# Mutations at the modelled interface of an antibody Fv and ribosomal protein uL29

The starting design was an antibody Fv directed at large ribosomal subunit protein uL29 from Psychrobacter arcticus. All structures and binding effects described here were computed, and none is an experimental finding.

Target sequence: MKISELRDKSLEELTQLLDEKQLDAFRIRMAKATGQLGNTHEVRVNRRAIAQLQTLINEKQRGDS

Starting design: VH: QVQLVQSGAEVKKPGSSVKVSCKASGGTFSRLDISWVRQAPGQGLEWMGWIYVGFGITNYAQKFQGRVIITADESSNTAYMELNSLKSEDTAVYYCAKMKAKRVSPSSNDFVIFLDIWGQGTMVTVSS VL: DIVLTQTPLSLPVSLGDQASISCRSSQSLLDSNGANFLHWYLQKPGQSPKLLIYKATSRASGVPDRFSGSGSGTDFTLKISRVEAEDLGVYFCSQTFNLLPFTFGAGTKLELK

This is the structural model for those sequences.
């Protein structure tokens, strides 16, 4: 998802998306720990999404947007 | 509320395969985590594997690695468990169960998981 | 694999009795956040298992408060303050600590005397 699309979302929506992406990170960790994860692209996409969401949430909480 | 309905009982011969279905309703299928658990007659419960539907990520118990294939079909909201090279000791009731994940604490990115919704079970009998 | 040992394997009761079921884990189920990865299920006769307790002490939705879970680390207890007929069946403890496979105890059958 592009960062511009994320900027249109409310703080509540961004927080829920962050929760979903953190759960996805857990799912990826479980698959990696059992040696059953074959695609590192999803790890990279997930890490980027979390970082973007965290940045935007911090901006909205400070009123920077 | 998520509900899980499984396919009917099957009788199989040794060396064959079985594919059990688990149809989900009442939720967003692509966001479900589905486990498969079996129970041999008069025995306890044995976890076989897990799928997260959205990414198609699977985790198998080592005991079943190479014999079990867990898949999901988003068009029909159905998960499948296929067990190959059947033996008589594979005679059991096979359950699908929805996993639920909760944060271990409000600030944690670690999760505890457990099985909150179970299908009705599918009896698979392996006999000559 | 983490082994869960339940005692007793059979627990005969009269209706209205207090019941207590033990689950002992071969290793600690307590994580660095203080959460115990131990859960309890009830399988009534002819039914699939149903969740009763998660994280050792938390009741699942719709579970009556006569059910309580306690314990930490390696030793866990499920208590029923006043047994009712609908409580009869087999109780399983289960763990989901860190790594696969998830495992279950052998079960405790709660049955009438």
């Amino acid at each position: 998802m592009k960062i511009s699309e994320l900027r249109d979302k409310s703080l509540e929506e961004l927080t829920q998306l962050l929760d979903e992406k953190q759960l996805d990170a857990f799912r990826i960790r479980m698959a990696k720990a059992t040696g059953q994860l074959g695609n590192t692209h999803e790890v990279r996409v997930n890490r980027r999404a979390i970082a973007q969401l965290q940045t935007l949430i911090n901006e909205k909480q400070r009123g920077d947007s | 509320q998520v509900q899980l309905v499984q396919s009917g009982a099957e009788v199989k011969k040794p060396g064959s395969s079985v594919k059990v279905s688990c149809k989900a309703s009442g939720g967003t299928f692509s966001r479900l985590d589905i486990s498969w658990v079996r129970q041999a007659p008069g025995q306890g419960l044995e976890w076989m594997g897990w799928i997260y539907v959205g990414f198609g990520i699977t985790n198998y118990a080592q005991k079943f690695q190479g014999r079990v294939i867990i898949t999901a079909d988003e068009s029909s909201n159905t998960a499948y468990m296929e067990l190959n090279s059947l033996k008589s000791e594979d005679t059991a009731v096979y359950y699908c169960a929805k996993m639920k994940a909760k944060r271990v604490s409000p600030s944690s990115n670690d999760f505890v998981i457990f099985l909150d919704i179970w299908g009705q079970g599918t009896m698979v009998t392996v006999s000559s | 694999d983490i082994v869960l040992t339940q005692t007793p394997l059979s627990l005969p009761v009269s209706l209205g009795d207090q019941a207590s079921i033990s689950c002992r884990s071969s290793q600690s189920l307590l994580d660095s956040n203080g959460a115990n990865f131990l859960h309890w299920y009830l399988q009534k006769p002819g039914q699939s298992p149903k969740l009763l307790i998660y994280k050792a002490t938390s009741r699942a939705s719709g579970v009556p408060d006569r059910f309580s879970g306690s314990g930490s680390g390696t030793d866990f207890t499920l208590k029923i303050s006043r047994v009712e007929a609908e409580d009869l069946g087999v109780y399983f403890c289960s763990q989901t600590f860190n790594l696969l496979p998830f495992t279950f105890g052998a079960g405790t059958k709660l049955e009438l005397k």

The prefixes H: and L: mark the antibody's heavy and light chains, and unprefixed residues belong to the target. Numbering runs sequentially along each chain.

The Fv sat mainly against the helical stretch from Asp19 to Thr34. In CDR-H1, H:Asp33 formed a salt bridge with Arg27. In CDR-H2, H:Tyr52 hydrogen-bonded to Arg27, H:Trp50 lay against Met30, and H:Asn59 hydrogen-bonded to Thr34. CDR-H3 covered Leu23 and Phe26 with H:Phe111 and made salt bridges from H:Arg103 to Asp19 and from H:Asp110 to Arg29. The light chain met Met30 and Thr34 through L:Leu100.

Each design was built on the best one so far, the incumbent, and compared with it.

## H:Tyr52Asn/H:Phe55Tyr

Applied to the starting design, H:Tyr52Asn/H:Phe55Tyr was predicted to disfavor binding. The shorter H:Asn52 still touched Arg27 but lost the tyrosine's hydrogen bond to it. H:Tyr55 kept the phenylalanine's contacts with Asp24 and Glu42 and added a hydrogen bond to Asp24. Weaker support for Arg27 may have outweighed that gain, although the two CDR-H2 mutations were not separated.

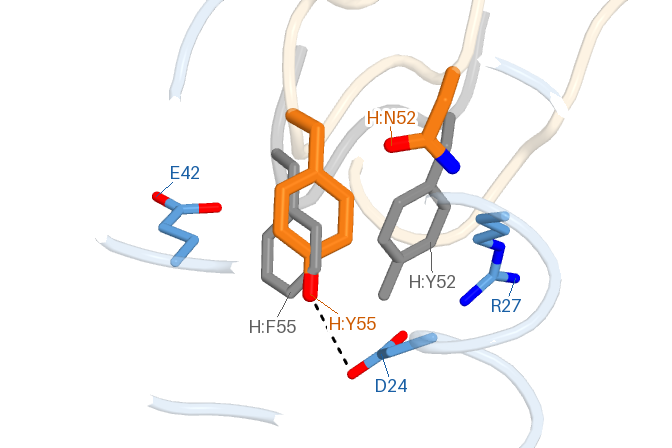
H:Tyr52Asn/H:Phe55Tyr near Asp24, Arg27 and Glu42, with old side chains in gray, new ones in orange and target residues in blue. Each close-up shows one of several predicted models, with close polar atoms joined by dashes; the text counts only contacts that most of the models share.

## H:Asn109Asp

When H:Asn109Asp was introduced, predicted binding held steady. The CDR-H3 asparagine had rested against Gln22 and made a backbone hydrogen bond to Arg29, whereas the aspartate only grazed both. Those contacts therefore seemed to contribute little, and a negative charge near Arg29 brought no evident reward.

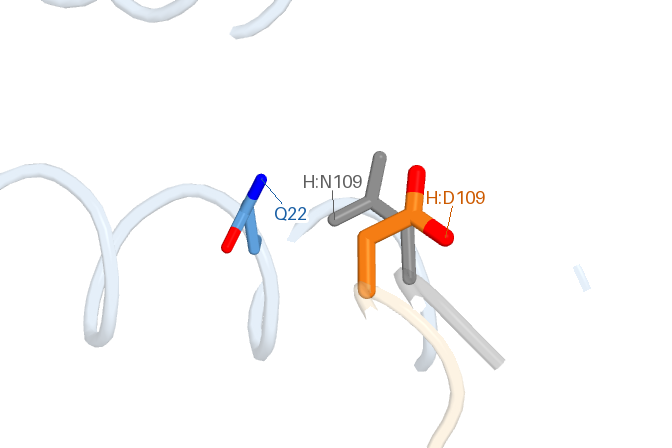
H:Asn109Asp beside Gln22.

## H:Ala101Phe

H:Ala101Phe amounted to a predicted improvement. The alanine in CDR-H3 had scarcely reached Leu23, but the phenylalanine ring lay against Leu23, Phe26 and Met30. These residues fall on one face of the helix and form a hydrophobic patch, so the gain probably came from burying more of it. Elsewhere, H:Trp50 gained contact with Ala31, H:Ile57 with Arg27, and L:Leu99 with Phe26. This design became the incumbent.

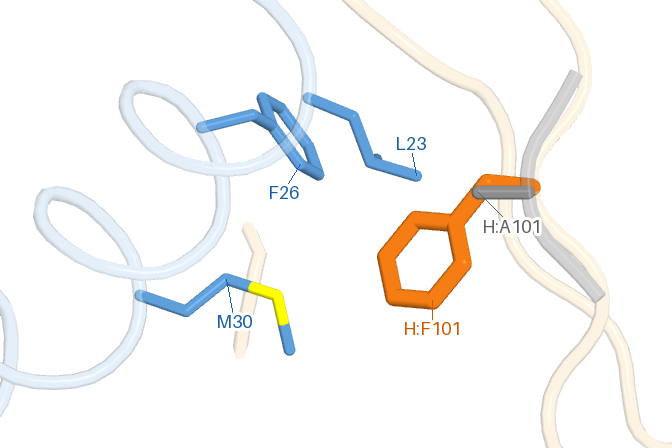
H:Ala101Phe with Leu23, Phe26 and Met30.

## H:Asp33Gln

Modelled binding by the H:Asp33Gln variant trailed that of the incumbent by a wide margin. The aspartate had lain against Arg27 and formed a salt bridge with it, while the glutamine offered only a hydrogen bond. H:Arg103 also lost a hydrogen bond to Gln22. A longer, neutral side chain was apparently a poor substitute for a carboxylate beside the positively charged arginine.

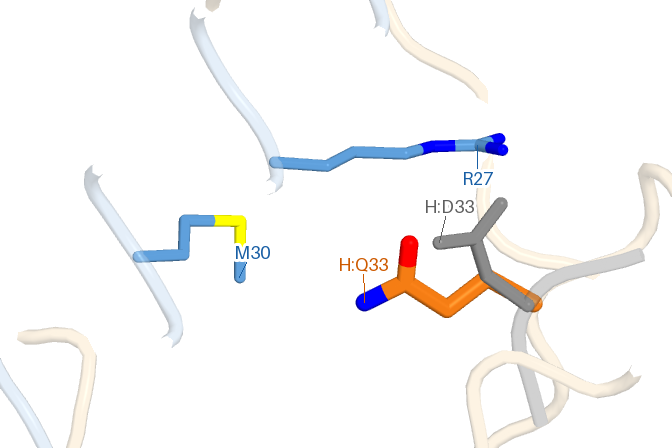
H:Asp33Gln near Arg27 and Met30.

## H:Ile57Leu

As a variant of the incumbent, H:Ile57Leu was predicted to be an equally effective binder. The leucine kept the isoleucine's contacts with Arg27, Ala31 and Leu37 and also reached Ile28. The two side chains match in size and hydrophobicity, and this part of CDR-H2 appeared indifferent to where they branch.

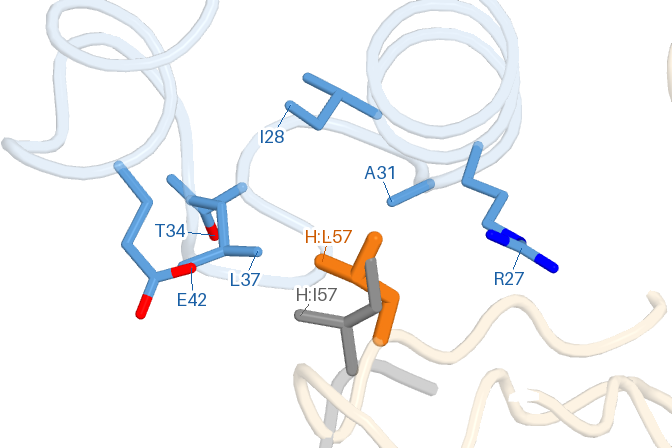
H:Ile57Leu among Arg27, Ile28, Ala31, Thr34, Leu37 and Glu42.

## H:Phe101Met

Applied to the incumbent, H:Phe101Met was binding-neutral in the model. Methionine covered Leu23, Phe26 and Met30 as phenylalanine had, and extended to Arg27. The patch thus seemed to need hydrophobic bulk and reach more than an aromatic ring. H:Phe101 was retained.

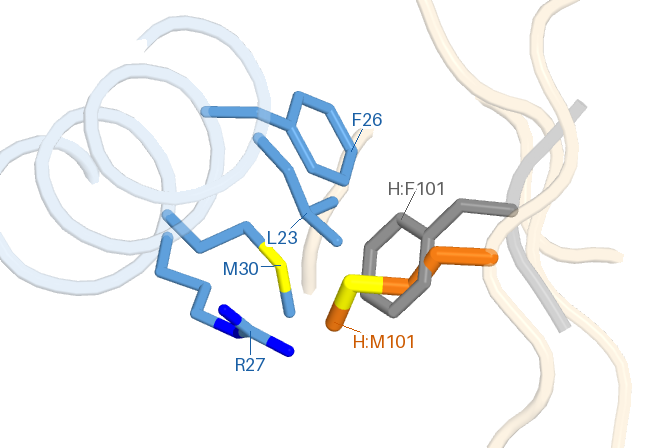
H:Phe101Met with Leu23, Phe26, Arg27 and Met30.

## H:Asp33Thr/H:Thr58Pro

Introducing H:Asp33Thr/H:Thr58Pro loosened predicted binding. H:Thr33 replaced the salt bridge to Arg27 with a hydrogen bond. Position H:58 remained marginal, the threonine having brushed Ala31 and Gln36 and the proline only Gln36. However, H:Trp50, H:Phe55 and H:Ile57 in the same loop all gave up target contacts. The missing charge was a plausible cause, as with glutamine, but the proline may have contributed by restricting the CDR-H2 backbone.

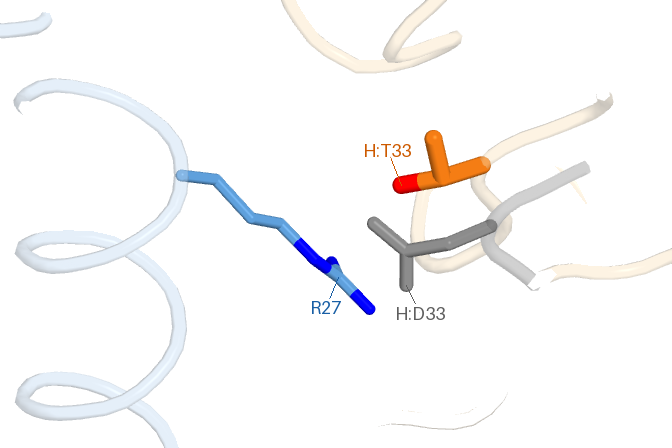
H:Asp33Thr beside Arg27.

## H:Arg31His/H:Asn109Trp

The prediction for H:Arg31His/H:Asn109Trp was a neutral change. H:His31 kept a backbone hydrogen bond to Arg27, shedding both the arginine's salt bridge with Asp24 and its like-charge approach to Arg27. H:Trp109 exchanged hydrogen bonds to Gln22 and Arg29 for contact with Leu18, Asp19 and Gln22. Either both positions were tolerant or their effects cancelled.

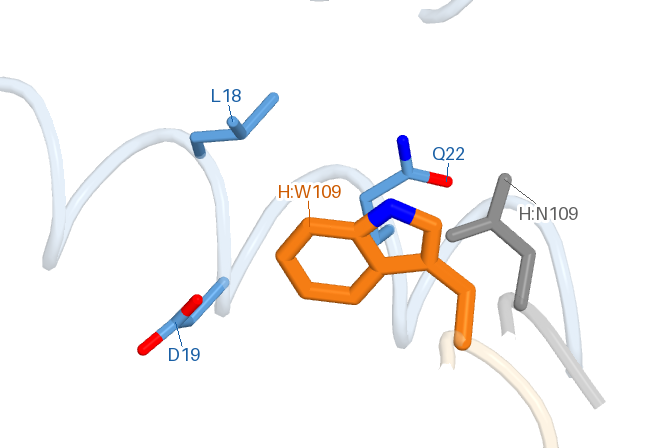
H:Asn109Trp against Leu18, Asp19 and Gln22.

## H:Arg31Thr

Computed binding by the H:Arg31Thr variant resembled that of the incumbent. The small threonine made only glancing contact with Arg27, and the backbone hydrogen bond and the salt bridge with Asp24 were both gone. Removing the repulsion between H:Arg31 and Arg27 may have offset these losses, so the arginine seemed to offer little net benefit.

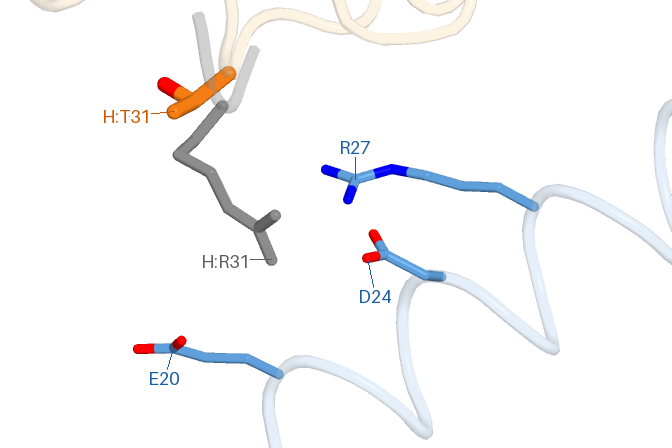
H:Arg31Thr near Glu20, Asp24 and Arg27.

## L:Leu100Phe

L:Leu100Phe was predicted to bind the target about as well as the incumbent. Leucine and phenylalanine at this CDR-L3 position both rested against Met30. The larger ring found no further partner, which may explain why added bulk did not help here.

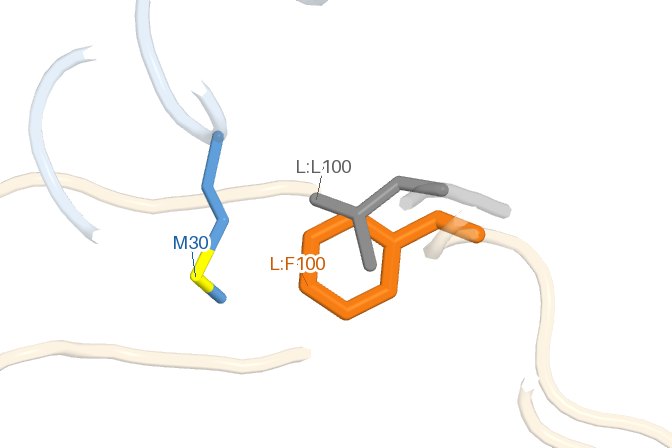
L:Leu100Phe beside Met30.

## H:Phe55Leu/L:Leu100Pro

Applied to the incumbent, H:Phe55Leu/L:Leu100Pro was predicted to favor binding. H:Phe55 had pressed against Asp24, Ile28 and Glu42, which the smaller leucine hardly reached. L:Pro100 kept the contact with Met30 and added Thr34, while its neighbor L:Leu99 gained Ala33. H:Phe101 lost contact with Met30.

Proline may have held CDR-L3 in a shape suited to the end of the helix, and withdrawing a nonpolar ring from acidic surroundings may also have helped. Neither mutation was tested alone, so the credit could not be divided. Both were carried forward with H:Phe101 in the new incumbent.

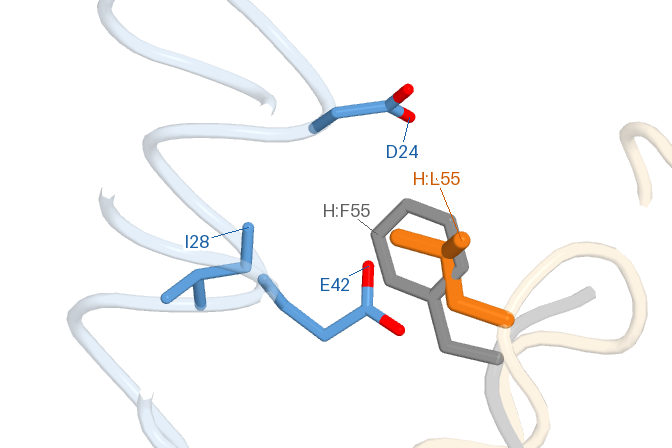
H:Phe55Leu near Asp24, Ile28 and Glu42.

## H:Asn59Lys

With H:Asn59Lys introduced, the model gave looser binding. The asparagine's hydrogen bond to Thr34 was replaced by contact between the lysine and Ala31, and L:Pro100 also drew away from Thr34. This largely uncharged end of the helix provided no salt bridge for the lysine, which may have made its charge costly to accommodate.

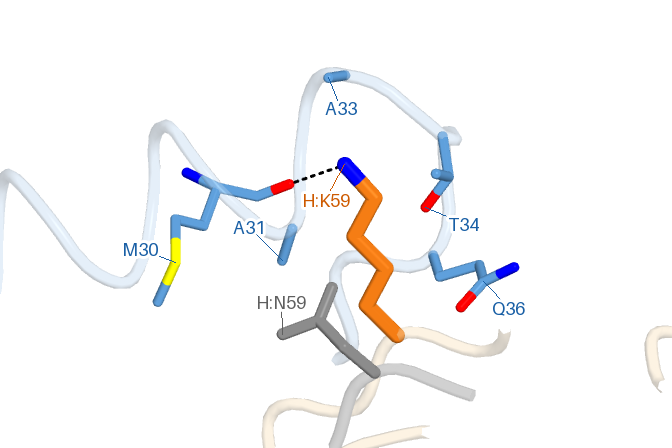
H:Asn59Lys among Met30, Ala31, Ala33, Thr34 and Gln36.

## H:Leu55Arg/H:Phe101Tyr

H:Leu55Arg/H:Phe101Tyr was a predicted setback. Unlike the leucine, H:Arg55 lay against Asp24 and formed a salt bridge with it, but it also approached the like charge of Lys21. H:Tyr101 kept the contacts with Leu23 and Phe26 while bringing a polar hydroxyl to that hydrophobic patch. L:Pro100 lost contact with Met30. Either the repulsion or the hydroxyl could have been responsible, and the new salt bridge did not compensate.

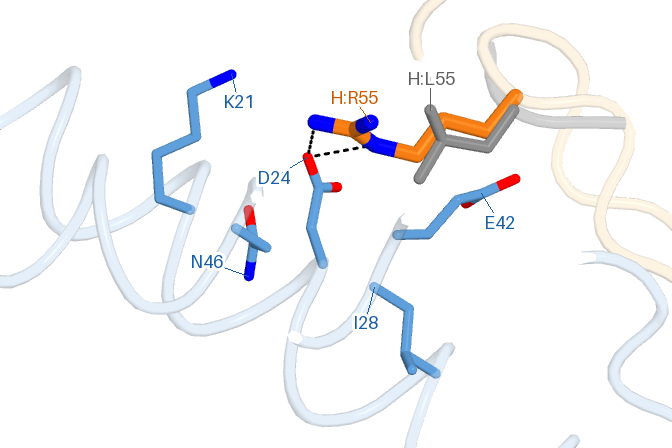
H:Leu55Arg near Lys21, Asp24, Ile28, Glu42 and Asn46.

## H:Phe101Val/H:Phe111Pro

Predicted binding by the H:Phe101Val/H:Phe111Pro variant fell far behind that of the incumbent. H:Val101 still reached Phe26 but no longer Leu23. H:Pro111 kept Leu23 and Phe26 but lost Gln22, and the adjacent H:Asp110 lost its salt bridge with Arg29. Removing both rings probably left the hydrophobic patch poorly covered, and proline may also have distorted CDR-H3. The share of each mutation was unresolved.

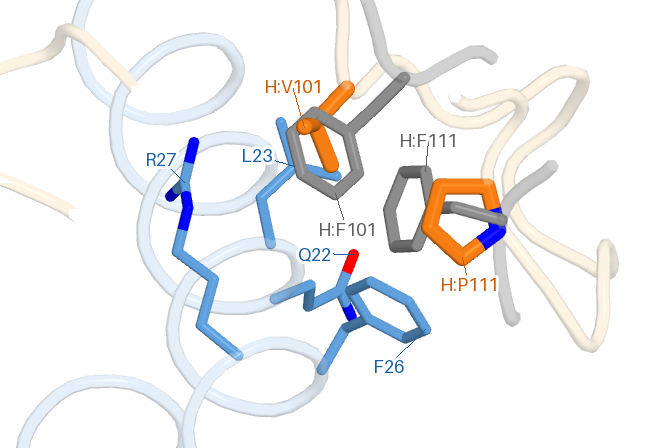
H:Phe101Val/H:Phe111Pro with Gln22, Leu23, Phe26 and Arg27.

## H:Arg31Tyr

As a variant of the incumbent, H:Arg31Tyr was an equally effective binder in the model. The arginine had by now added a hydrogen bond to the Glu20 backbone to its interactions with Asp24 and Arg27, whereas the tyrosine merely skimmed Arg27. As with threonine, the lost attractions may have been balanced by relief from repulsion with Arg27.

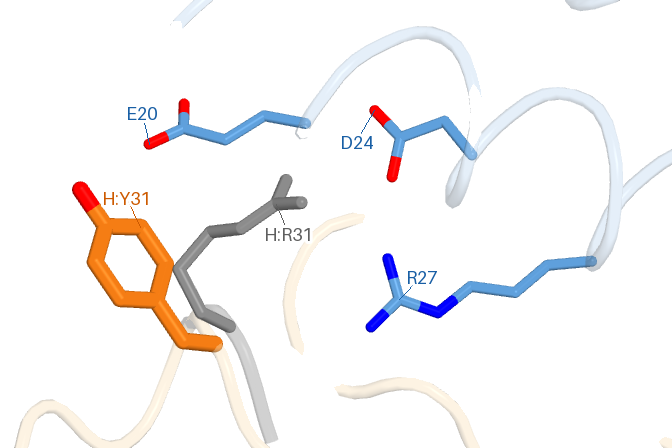
H:Arg31Tyr near Glu20, Asp24 and Arg27.

## H:Asn59Ser

Applied to the incumbent, H:Asn59Ser disfavored predicted binding. Serine preserved the hydrogen bond to Thr34, so that bond alone was not sufficient. The backbone of the neighboring framework residue H:Tyr60 lost its hydrogen bond to Gln36, although H:Gln65 gained one, and L:Pro100 lost contact with Thr34. The smaller side chain may have filled this corner of the interface less well.

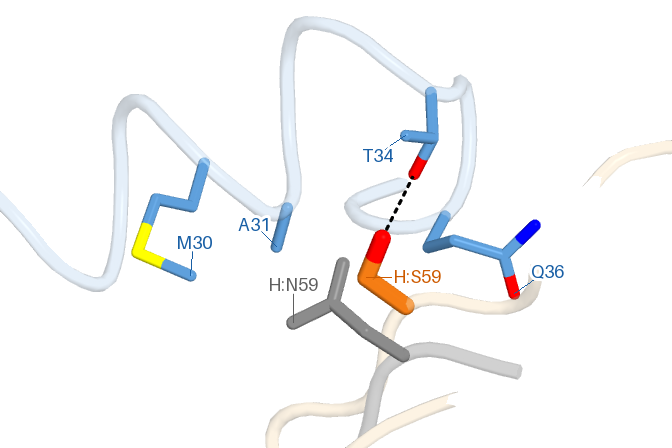
H:Asn59Ser near Met30, Ala31, Thr34 and Gln36.

## H:Asn59Leu

Introducing H:Asn59Leu left modelled binding steady. Leucine gave up the hydrogen bond to Thr34 but nestled against Met30, Ala31 and Thr34, and both H:Leu55 and H:Ile57 gained contacts. Taken with lysine and serine, this suggested that the position suited an uncharged side chain of about asparagine's size, whether polar or not.

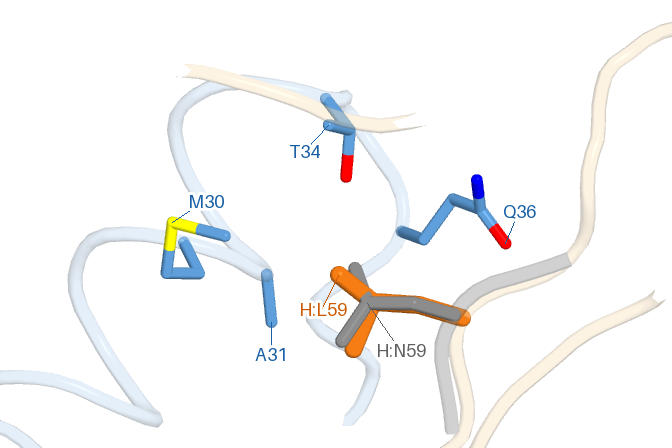
H:Asn59Leu with Met30, Ala31, Thr34 and Gln36.

## H:Asp33Gly

The computed result for H:Asp33Gly was a setback. Without a side chain, the position lost its salt bridge and nearly all contact with Arg27. H:Leu55 gained contact with that arginine but could not balance its charge. Every design lacking H:Asp33 had thus fared worse, which pointed to the importance of the ion pair. The contacts did not explain why glutamine had been more damaging than glycine, although the two were tested in different incumbents.

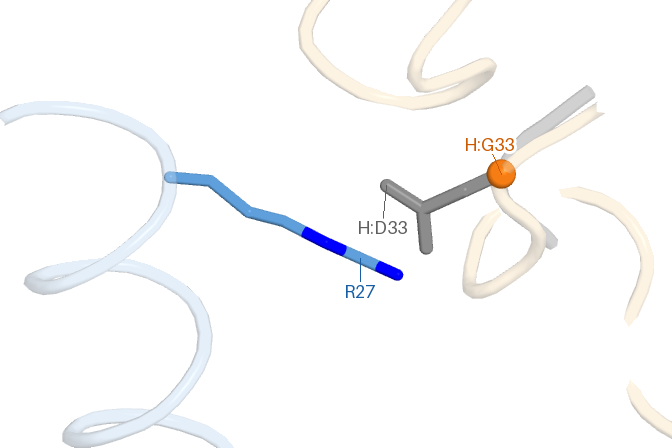
H:Asp33Gly beside Arg27.

## The final design

The best design overall carried H:Phe55Leu/H:Ala101Phe/L:Leu100Pro. It was predicted to bind far better than the starting design, and its interface was modelled with moderate confidence.

Final sequence: VH: QVQLVQSGAEVKKPGSSVKVSCKASGGTFSRLDISWVRQAPGQGLEWMGWIYVGLGITNYAQKFQGRVIITADESSNTAYMELNSLKSEDTAVYYCAKMKFKRVSPSSNDFVIFLDIWGQGTMVTVSS VL: DIVLTQTPLSLPVSLGDQASISCRSSQSLLDSNGANFLHWYLQKPGQSPKLLIYKATSRASGVPDRFSGSGSGTDFTLKISRVEAEDLGVYFCSQTFNLPPFTFGAGTKLELK

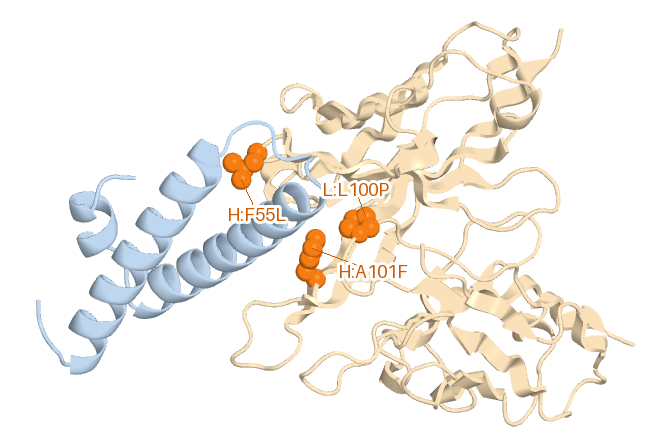
The final complex, with the target in pale blue, the binder in pale orange and the side chains that differ from the start as orange spheres.

## What the target asked of a binder

The predictions favored an acidic partner for Arg27, supplied by H:Asp33, and broad hydrophobic cover for Leu23 and Phe26. Phenylalanine or methionine at H:101 provided that cover alongside H:Phe111. H:Tyr52, which hydrogen-bonded to Asp24 and Arg27 in the final design, also appeared worth keeping, though it and H:Phe111 were changed only in double mutants.

Around Met30 and Thr34, the predictions favored uncharged side chains: asparagine or leucine at H:59, with H:Trp50 against Met30. Proline at L:100 was favored as a pair with leucine at H:55. Positions H:31 and H:109 tolerated varied chemistry, and H:57 accepted isoleucine or leucine.

The changes to avoid, on these predictions, were neutralizing H:33, shrinking the side chains over the hydrophobic patch, and placing lysine or serine at H:59. Aiming arginine at Asp24 showed no predicted advantage from H:31 or, in a double mutant, from H:55, possibly because Arg27 and Lys21 lay close by.